Researcher: The target is a cell division inhibitor from Ignavibacteriota, possibly one domain of it.

Target sequence: MQLTEKYLFEKSILIDCEIEELFNFHCDTNNLPKISPPGIKAEIIFMSDKPLKLNSEITIRLSKFFIHKDWQIKIKNYEFPHLISDYQVKGLFNYWHHYHIFEFVDQKVKMTDKVEYIPPFGIIGRLLNSLIKLQLNSMFNFRHKMTKKIFEVNL

Starting binder, the first reference: NNSSPANRRRARRLARRIRRIVRILEGIQDDMDDDDDPDEKAALAALIRFLKRLLGMAEDMAENGGSADEIDTVRRAAAYGLLFYYLPNKKN

The predicted pose of the binder on its target:
Amino acid sequence: MQLTEKYLFEKSILIDCEIEELFNFHCDTNNLPKISPPGIKAEIIFMSDKPLKLNSEITIRLSKFFIHKDWQIKIKNYEFPHLISDYQVKGLFNYWHHYHIFEFVDQKVKMTDKVEYIPPFGIIGRLLNSLIKLQLNSMFNFRHKMTKKIFEVNL
Amino acid sequence: NNSSPANRRRARRLARRIRRIVRILEGIQDDMDDDDDPDEKAALAALIRFLKRLLGMAEDMAENGGSADEIDTVRRAAAYGLLFYYLPNKKN
């Protein structure tokens, strides 16, 4: 496989919650809109399993203005209650693998989002990467804050 | 091929579309003030810089020729940049 450059994004948050409940929250696709930032319409147009499990397939339609893109992902790792990951089958990146990692840390749960990706468009993709990094940081900051709010406010 | 009159017309249309988008975004940028989120300002500036780089590529292909694949790549990259443009706490 020809790889030009693989980028890594990683962000963690501590949440006062039960690790199994947090894991199961991420396996239920009905919860994705609850933690998604506004600004891009993300619609699940296909899902093979509810809740998600190993090899589950999801197609997400991303829309903004008149632009539409379908993003097909598949669950690659499933290790209850510590790891669920998804990889891109077809979509916006040349490579995408997103890990949800949950670790029990001093009576709380450390939730880590780790993404390995290769931008599309070759050399143009390298120019685009600063925007991708800004978008990933913004998206996961929002997701982490909303997830923490859901579990800690609604206990 | 790279020199075809059809491809030059395609590149020229693409350049006009990107230029129009840049003008709209620059207008939004000019309307921002000190009360606007610095992260939103930085992301908009980064998007404008990216689109101006793509505009230069489209203008070069309009003048000097480019393949259909190259033109389509610039078009899709511009759409991609617009699709992924999003700031924390901003609502559309």

No laboratory measurements stand behind this discussion; structures and binding effects alike are computational predictions.

The first candidate carries Leu83Arg and Phe84Lys, both on binder helix 3. In the reference, Leu83 packs against target Ile67 and Lys69, and Phe84 against target Leu92 and Phe93. What happens?

Modeller: It ranks far worse, so the reference stays. The model finds no pose it trusts, leaving no new contacts to read. Putting two positive charges where nonpolar side chains met a largely nonpolar surface is a likely reason, though the pair can't be separated.

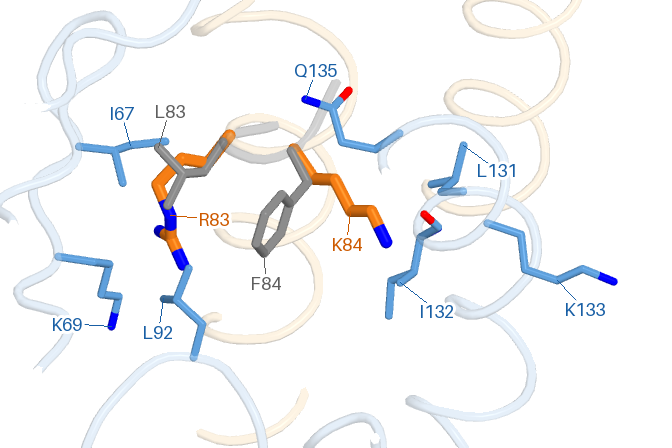
Leu83Arg and Phe84Lys near target Ile67, Lys69 and Leu92, with old side chains gray, new ones orange and target residues blue. In every panel, a dashed line is a polar contact in that particular model; some don't hold up in repeat predictions, and the text doesn't count them.

Researcher: Next, Arg76Trp and Phe84Ser, again on helix 3. Arg76 lies against target Phe121, and Phe84 is as before.

Modeller: Predicted affinity is much lower, and the reference is unchanged. Again no reliable pose emerges. Serine is small and polar, so losing the phenylalanine's nonpolar surface may matter, but Arg76Trp changes at the same time and could share the blame.

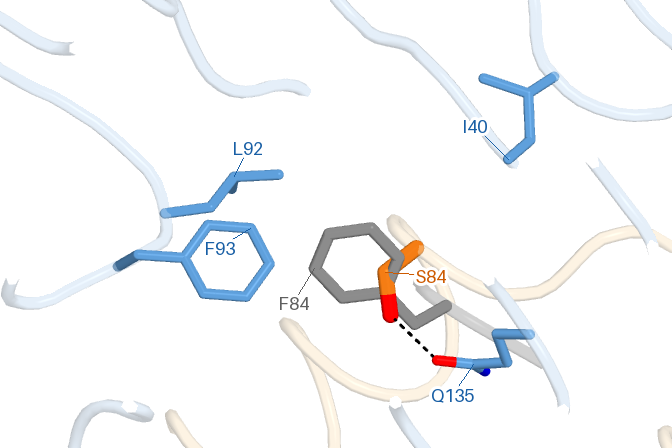
Phe84Ser near target Leu92, Phe93 and Gln135.

Researcher: Now a single mutation in the loop after helix 3, Lys90Pro. Lys90 only grazes target Pro38.

Modeller: This candidate ranks far better and becomes the reference, carrying Lys90Pro. Pro90 itself makes only light contact with target Pro38 and Gly39, too little to explain so large a gain. The whole pose shifts, however: binder Ala42 now packs against target Leu134, and the backbone of Phe84 hydrogen-bonds to target Gln135, while Leu54 lets go of target Ile124.

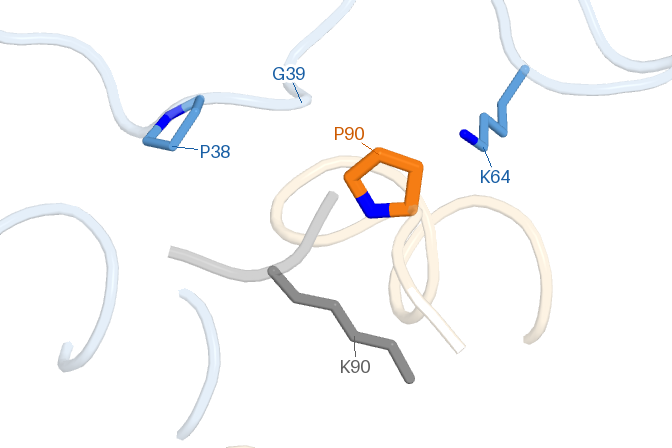
Lys90Pro near target Pro38, Gly39 and Lys64, with the old binder laid onto the new pose.

Researcher: On that reference, Val74Ala in helix 3. Val74 has slight contact with target Ile124.

Modeller: The ranking hardly moves, so the reference stays. Ala74 has no lasting target contact, while neighboring Thr73 now rests on target Phe121. The valine probably had little contact to lose.

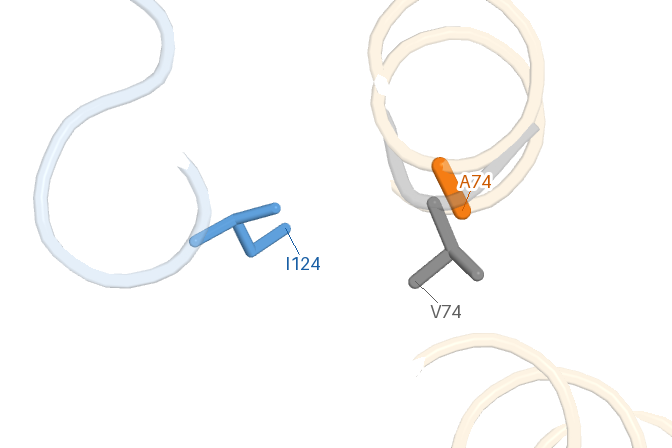
Val74Ala near target Ile124.

Researcher: Then Arg53Gln on helix 2 with Pro88Phe at the end of helix 3. Arg53 packs against target Leu127, and Pro88 against target Gln135.

Modeller: By the model, this one is more likely to bind, and both mutations are carried forward. Gln53 keeps the Leu127 contact. Phe88 reaches target Leu62, Leu92, Gln135 and Met139, and the backbones of binder Tyr86 and Asn89 gain hydrogen bonds to target Lys64. A large nonpolar ring suits that mostly nonpolar group, which may explain the gain, but the two mutations arrive together.

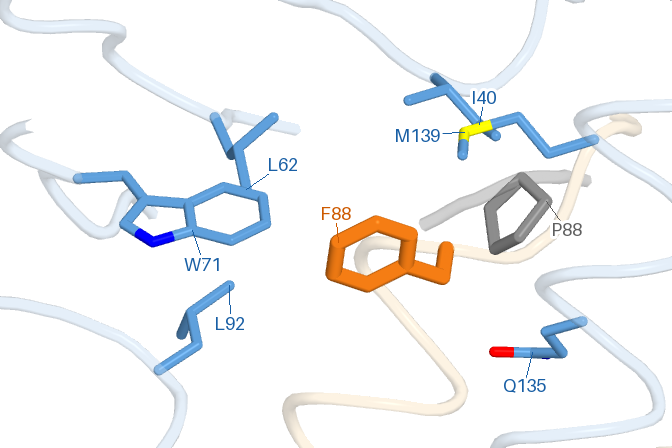
Pro88Phe near target Leu62, Trp71, Leu92 and Met139.

Researcher: Next, Ala46Phe on helix 2 and Tyr86Asp on helix 3. Ala46 packs against target Leu131. Tyr86 packs against target Lys64 and Ile67, and its backbone hydrogen-bonds to Lys64.

Modeller: The combination is computed to be strongly unfavorable; the reference stands. Phe46 gains contacts with target Ser130 and Leu134 and keeps Leu131. Asp86 still meets Lys64, but loses Ile67 and the backbone hydrogen bond. A charged side chain is a poor partner for isoleucine, a plausible cause, though Phe46 may contribute.

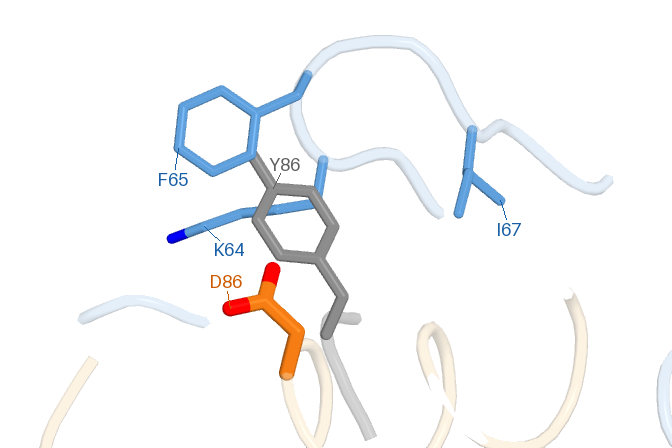
Tyr86Asp near target Lys64, Phe65 and Ile67.

Researcher: What about Ala77Val, in the middle of helix 3? Ala77 sits against target Phe121.

Modeller: It ranks far worse, and the reference is kept. Val77 touches more, meeting target Leu128 as well as Phe121, yet the pose shifts. Binder Met57 loses target Ile124, and the Tyr80 side chain loses its hydrogen bond to the backbone of target Leu92. The extra bulk may not fit without displacing the helix.

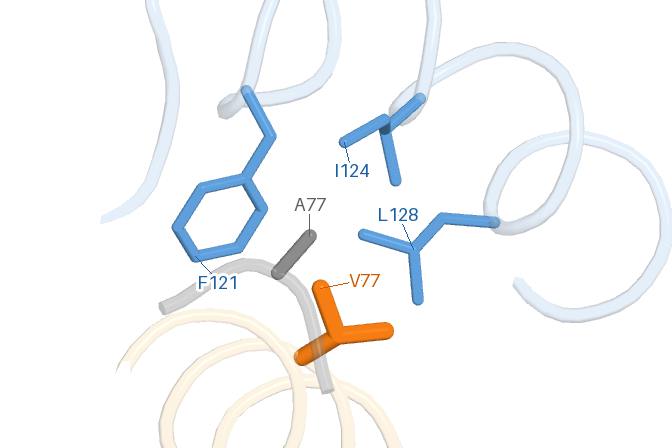
Ala77Val near target Phe121, Ile124 and Leu128.

Researcher: Now Ala43Ile on helix 2 together with Tyr86Val on helix 3. Ala43 lightly touches target Leu131, Leu134 and Gln135; Tyr86 has the Lys64 and Ile67 contacts already described.

Modeller: Predicted affinity is higher, so both mutations join the reference. Ile43 packs against target Leu134 and Gln135. Val86 keeps the backbone hydrogen bond to Lys64 and packs against Lys64, Phe65 and Ile67. Nonpolar side chains suit these largely nonpolar surroundings, a reasonable explanation, but neither mutation can be credited alone.

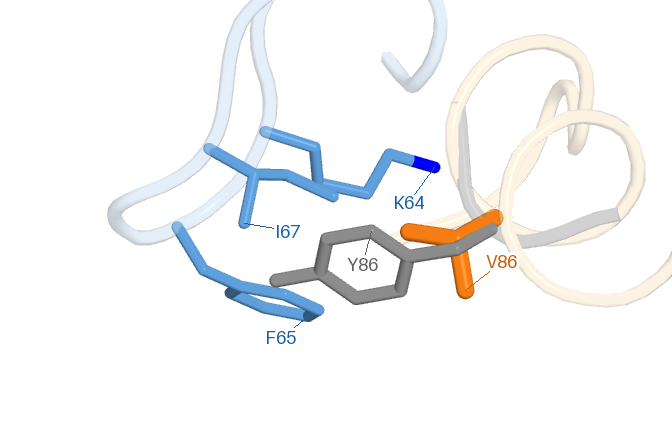
Tyr86Val near target Lys64, Phe65 and Ile67.

Researcher: Gly81Ser comes next, on helix 3. Gly81 lies close to target Leu128 and Leu131 with only light contact.

Modeller: This candidate ranks worse, and the reference remains. Ser81 touches the same two leucines just as lightly. The losses lie elsewhere: backbone hydrogen bonds from binder Tyr85 to target Gln135, Pro90 to Gly39 and Lys91 to Lys64. Even a small added side chain may be too much here.

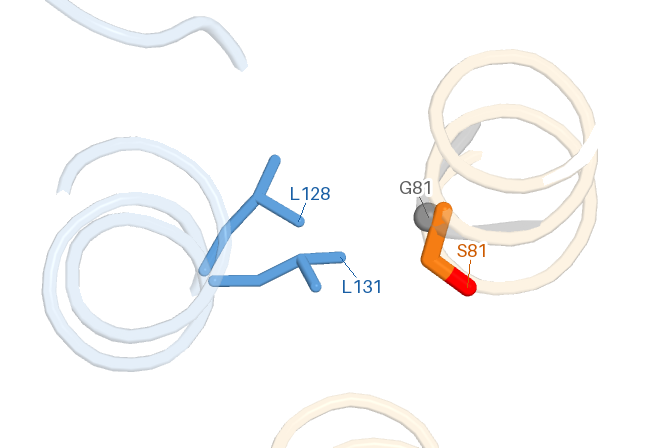
Gly81Ser near target Leu128 and Leu131.

Researcher: And Tyr80His, also on helix 3? The Tyr80 side chain hydrogen-bonds to the backbone of target Leu92 and packs against Leu92, Pro120, Phe121 and Leu128.

Modeller: It is computed to be unfavorable, so Tyr80 stays. His80 retains the hydrogen bond and most of the packing, but not the contact with Leu128. Histidine's smaller, more polar ring probably covers this nonpolar patch less well.

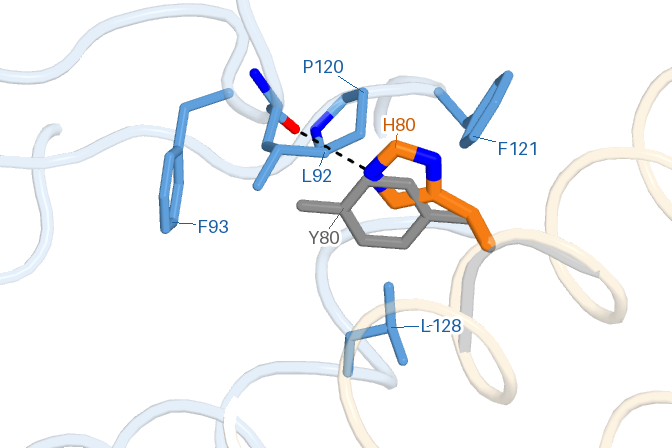
Tyr80His near target Leu92, Pro120, Phe121 and Leu128.

Researcher: Pro90Lys puts the original lysine back in the loop. In the current reference, Pro90 packs against target Pro37 and shares a backbone-to-backbone hydrogen bond with Gly39.

Modeller: The model sees no real difference, and the reference keeps Pro90. Lys90 makes the same contacts, which fits the level result. The large gain seen with proline earlier therefore doesn't show up as a need for proline in this later design.

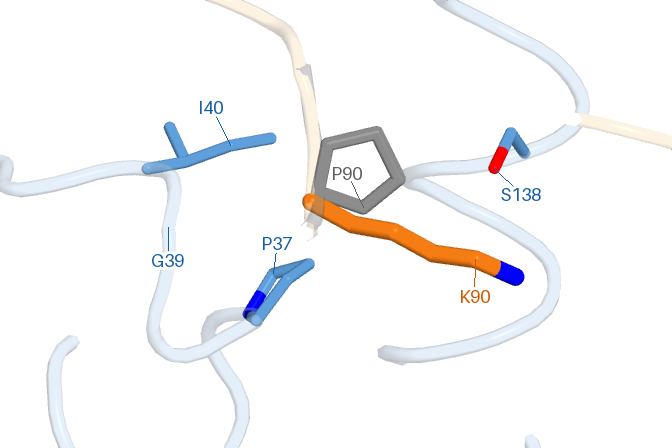
Pro90Lys near target Pro37, Gly39 and Ile40.

Researcher: Phe88Pro likewise restores an original residue, at the end of helix 3. Phe88 packs against target Leu62, Trp71, Leu92, Gln135 and Met139, and its backbone hydrogen-bonds to Gln135.

Modeller: By the model, this candidate is much less likely to bind; Phe88 is retained. Pro88 has no lasting target contact, and binder Leu87 loses target Leu62 and Ser63. As the only mutation, it ties the loss to position 88, probably through the missing nonpolar aromatic surface.

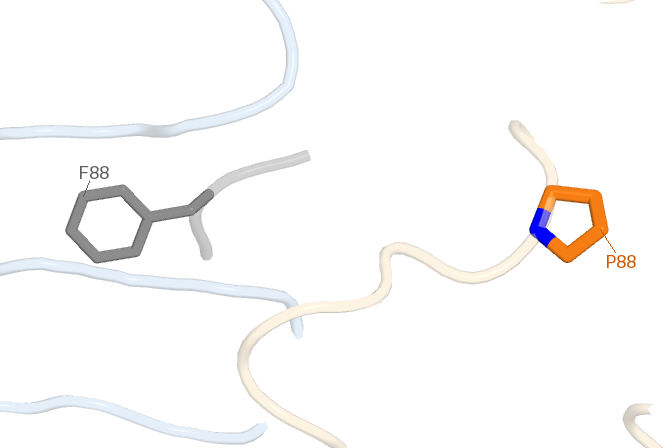
Phe88Pro, with the old binder laid onto the new pose.

Researcher: Two loop mutations now, Asn89Thr and Lys91Asn. The backbones of both residues hydrogen-bond to target Lys64.

Modeller: Predicted affinity is lower, and the reference holds. Both of those hydrogen bonds vanish, leaving light contacts: Thr89 near target Gly39, Ile40, Lys64 and Gln135, and Asn91 near Pro38 and Gly39. Binder Tyr85 and Phe88 also lose backbone hydrogen bonds to Gln135. The lost polar contacts may account for the drop, but the pair leaves the responsible mutation unclear.

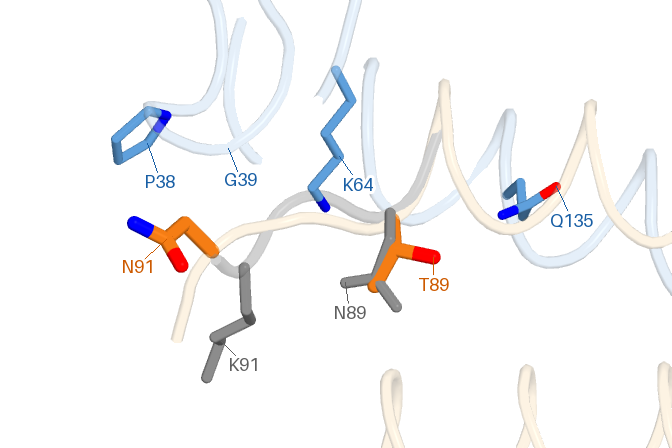
Asn89Thr and Lys91Asn near target Pro38, Gly39, Lys64 and Gln135.

Researcher: Back to helix 3 with Gly81Val. Gly81 still has only its light contact with target Leu128 and Leu131.

Modeller: It ranks far worse, so glycine stays. Val81 does pack against Leu128, but the backbones of binder Tyr85 and Phe88 lose their hydrogen bonds to target Gln135. Side-chain bulk at this close approach is the likely problem, consistent with the smaller loss for serine.

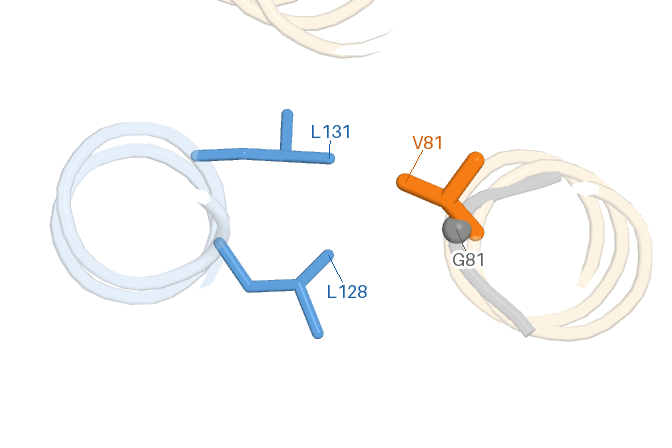
Gly81Val near target Leu128 and Leu131.

Researcher: Consider Asp37Pro, in the loop before helix 2, with Glu63Arg on helix 2. Neither original residue has a steady target contact.

Modeller: The ranking is essentially level, and the reference is unchanged. Neither new residue gains a steady contact, although binder Asp39 forms a hydrogen bond to target Ser138. Both sites seem to lie outside the working interface.

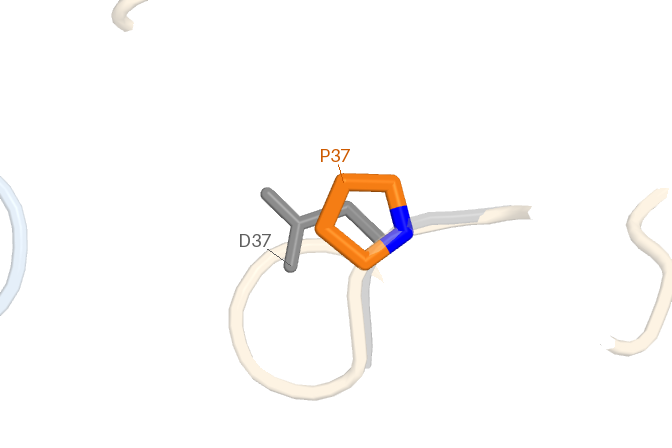
Asp37Pro in the loop before helix 2.

Researcher: Next, Met57Phe on helix 2 and Val86Gln on helix 3. Met57 packs against target Ile124; Val86 packs against Lys64, Phe65 and Ile67, with its backbone hydrogen bond to Lys64.

Modeller: The pair is computed to be strongly unfavorable, and neither mutation is kept. Phe57 moves its packing to target Leu127. Gln86 merely brushes Lys64 and Ile67, and the backbone hydrogen bond is gone. A polar side chain probably suits this nonpolar contact poorly, but Met57Phe may also cost something.

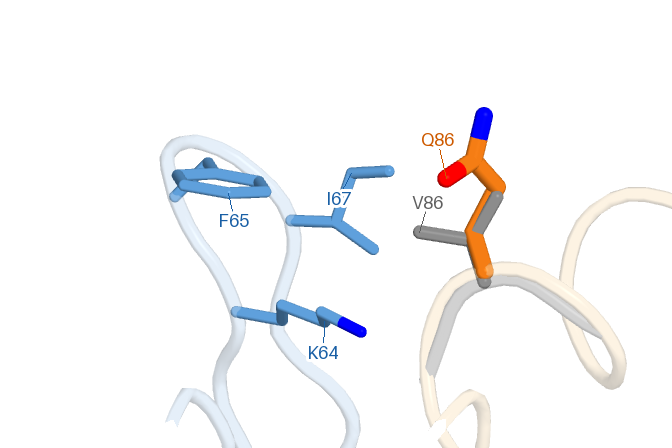
Val86Gln near target Lys64, Phe65 and Ile67.

Researcher: How about Leu47Glu on helix 2 with Phe88Leu on helix 3? Leu47 packs against target Leu131, and Phe88 has its broad set of contacts.

Modeller: That candidate ranks worse; the reference stays. Glu47 still packs against Leu131, while Leu88 has only light contact with target Ile40, Leu62, Leu92 and Gln135. Leucine is smaller and lacks the aromatic ring, a likely factor, but a charge beside Leu131 could hurt too.

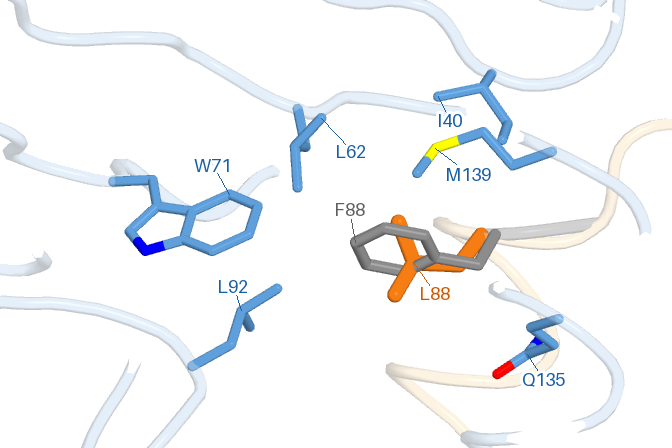
Phe88Leu near target Leu62, Trp71, Leu92 and Met139.

Researcher: Then Ile43Ser on helix 2 and Asn89Thr in the loop. Ile43 packs against target Leu134 and Gln135, and the Asn89 backbone hydrogen-bonds to Lys64.

Modeller: There is no meaningful change in predicted affinity, and the reference keeps Ile43 and Asn89. Ser43 touches target Leu131, Leu134 and Gln135 only lightly, while Thr89 preserves the backbone hydrogen bond. That preserved bond may help explain why Thr89 is tolerated here.

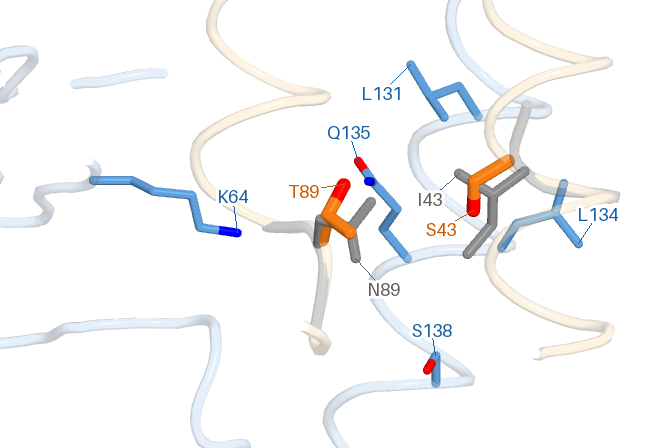
Ile43Ser and Asn89Thr near target Lys64, Leu134 and Gln135.

Researcher: Which design finishes as the overall best?

Modeller: The reference with Ala43Ile, Arg53Gln, Tyr86Val, Pro88Phe and Lys90Pro. It ranks far better than the starting binder, with a confidently predicted interface.

Final sequence: NNSSPANRRRARRLARRIRRIVRILEGIQDDMDDDDDPDEKAILAALIRFLKQLLGMAEDMAENGGSADEIDTVRRAAAYGLLFYVLFNPKN

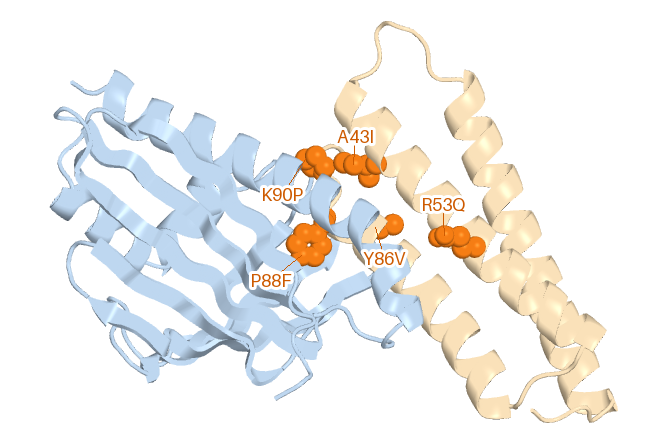
The whole final complex, with the target pale blue, the binder pale orange and the side chains that differ from the start as orange spheres.

Researcher: What does this target want from a binder?

Modeller: The predictions favor a nonpolar face on helix 3, supported by helix 2. Position 88 has the clearest case: a large aromatic, phenylalanine, over target Leu62, Trp71, Leu92 and Met139. Tyrosine at 80 suits the patch around Leu92, Pro120, Phe121 and Leu128 better than histidine. At 86, nonpolar valine works beside Phe65 and Ile67, while aspartate and glutamine appear only in losing pairs. Phenylalanine at 84 also looks worth keeping, with the same caution about pairs.

Small residues matter where the helices run close: glycine at 81 and alanine at 77. Added bulk there is predicted to cost binding even when it adds contact.

In the closing loop, the predictions favor keeping the backbone hydrogen bonds to target Lys64. Position 90 accepts proline or lysine in the final design, and 43 looks tolerant. Avoid charged or polar side chains against the nonpolar patches, and don't judge a mutation by its new contacts alone.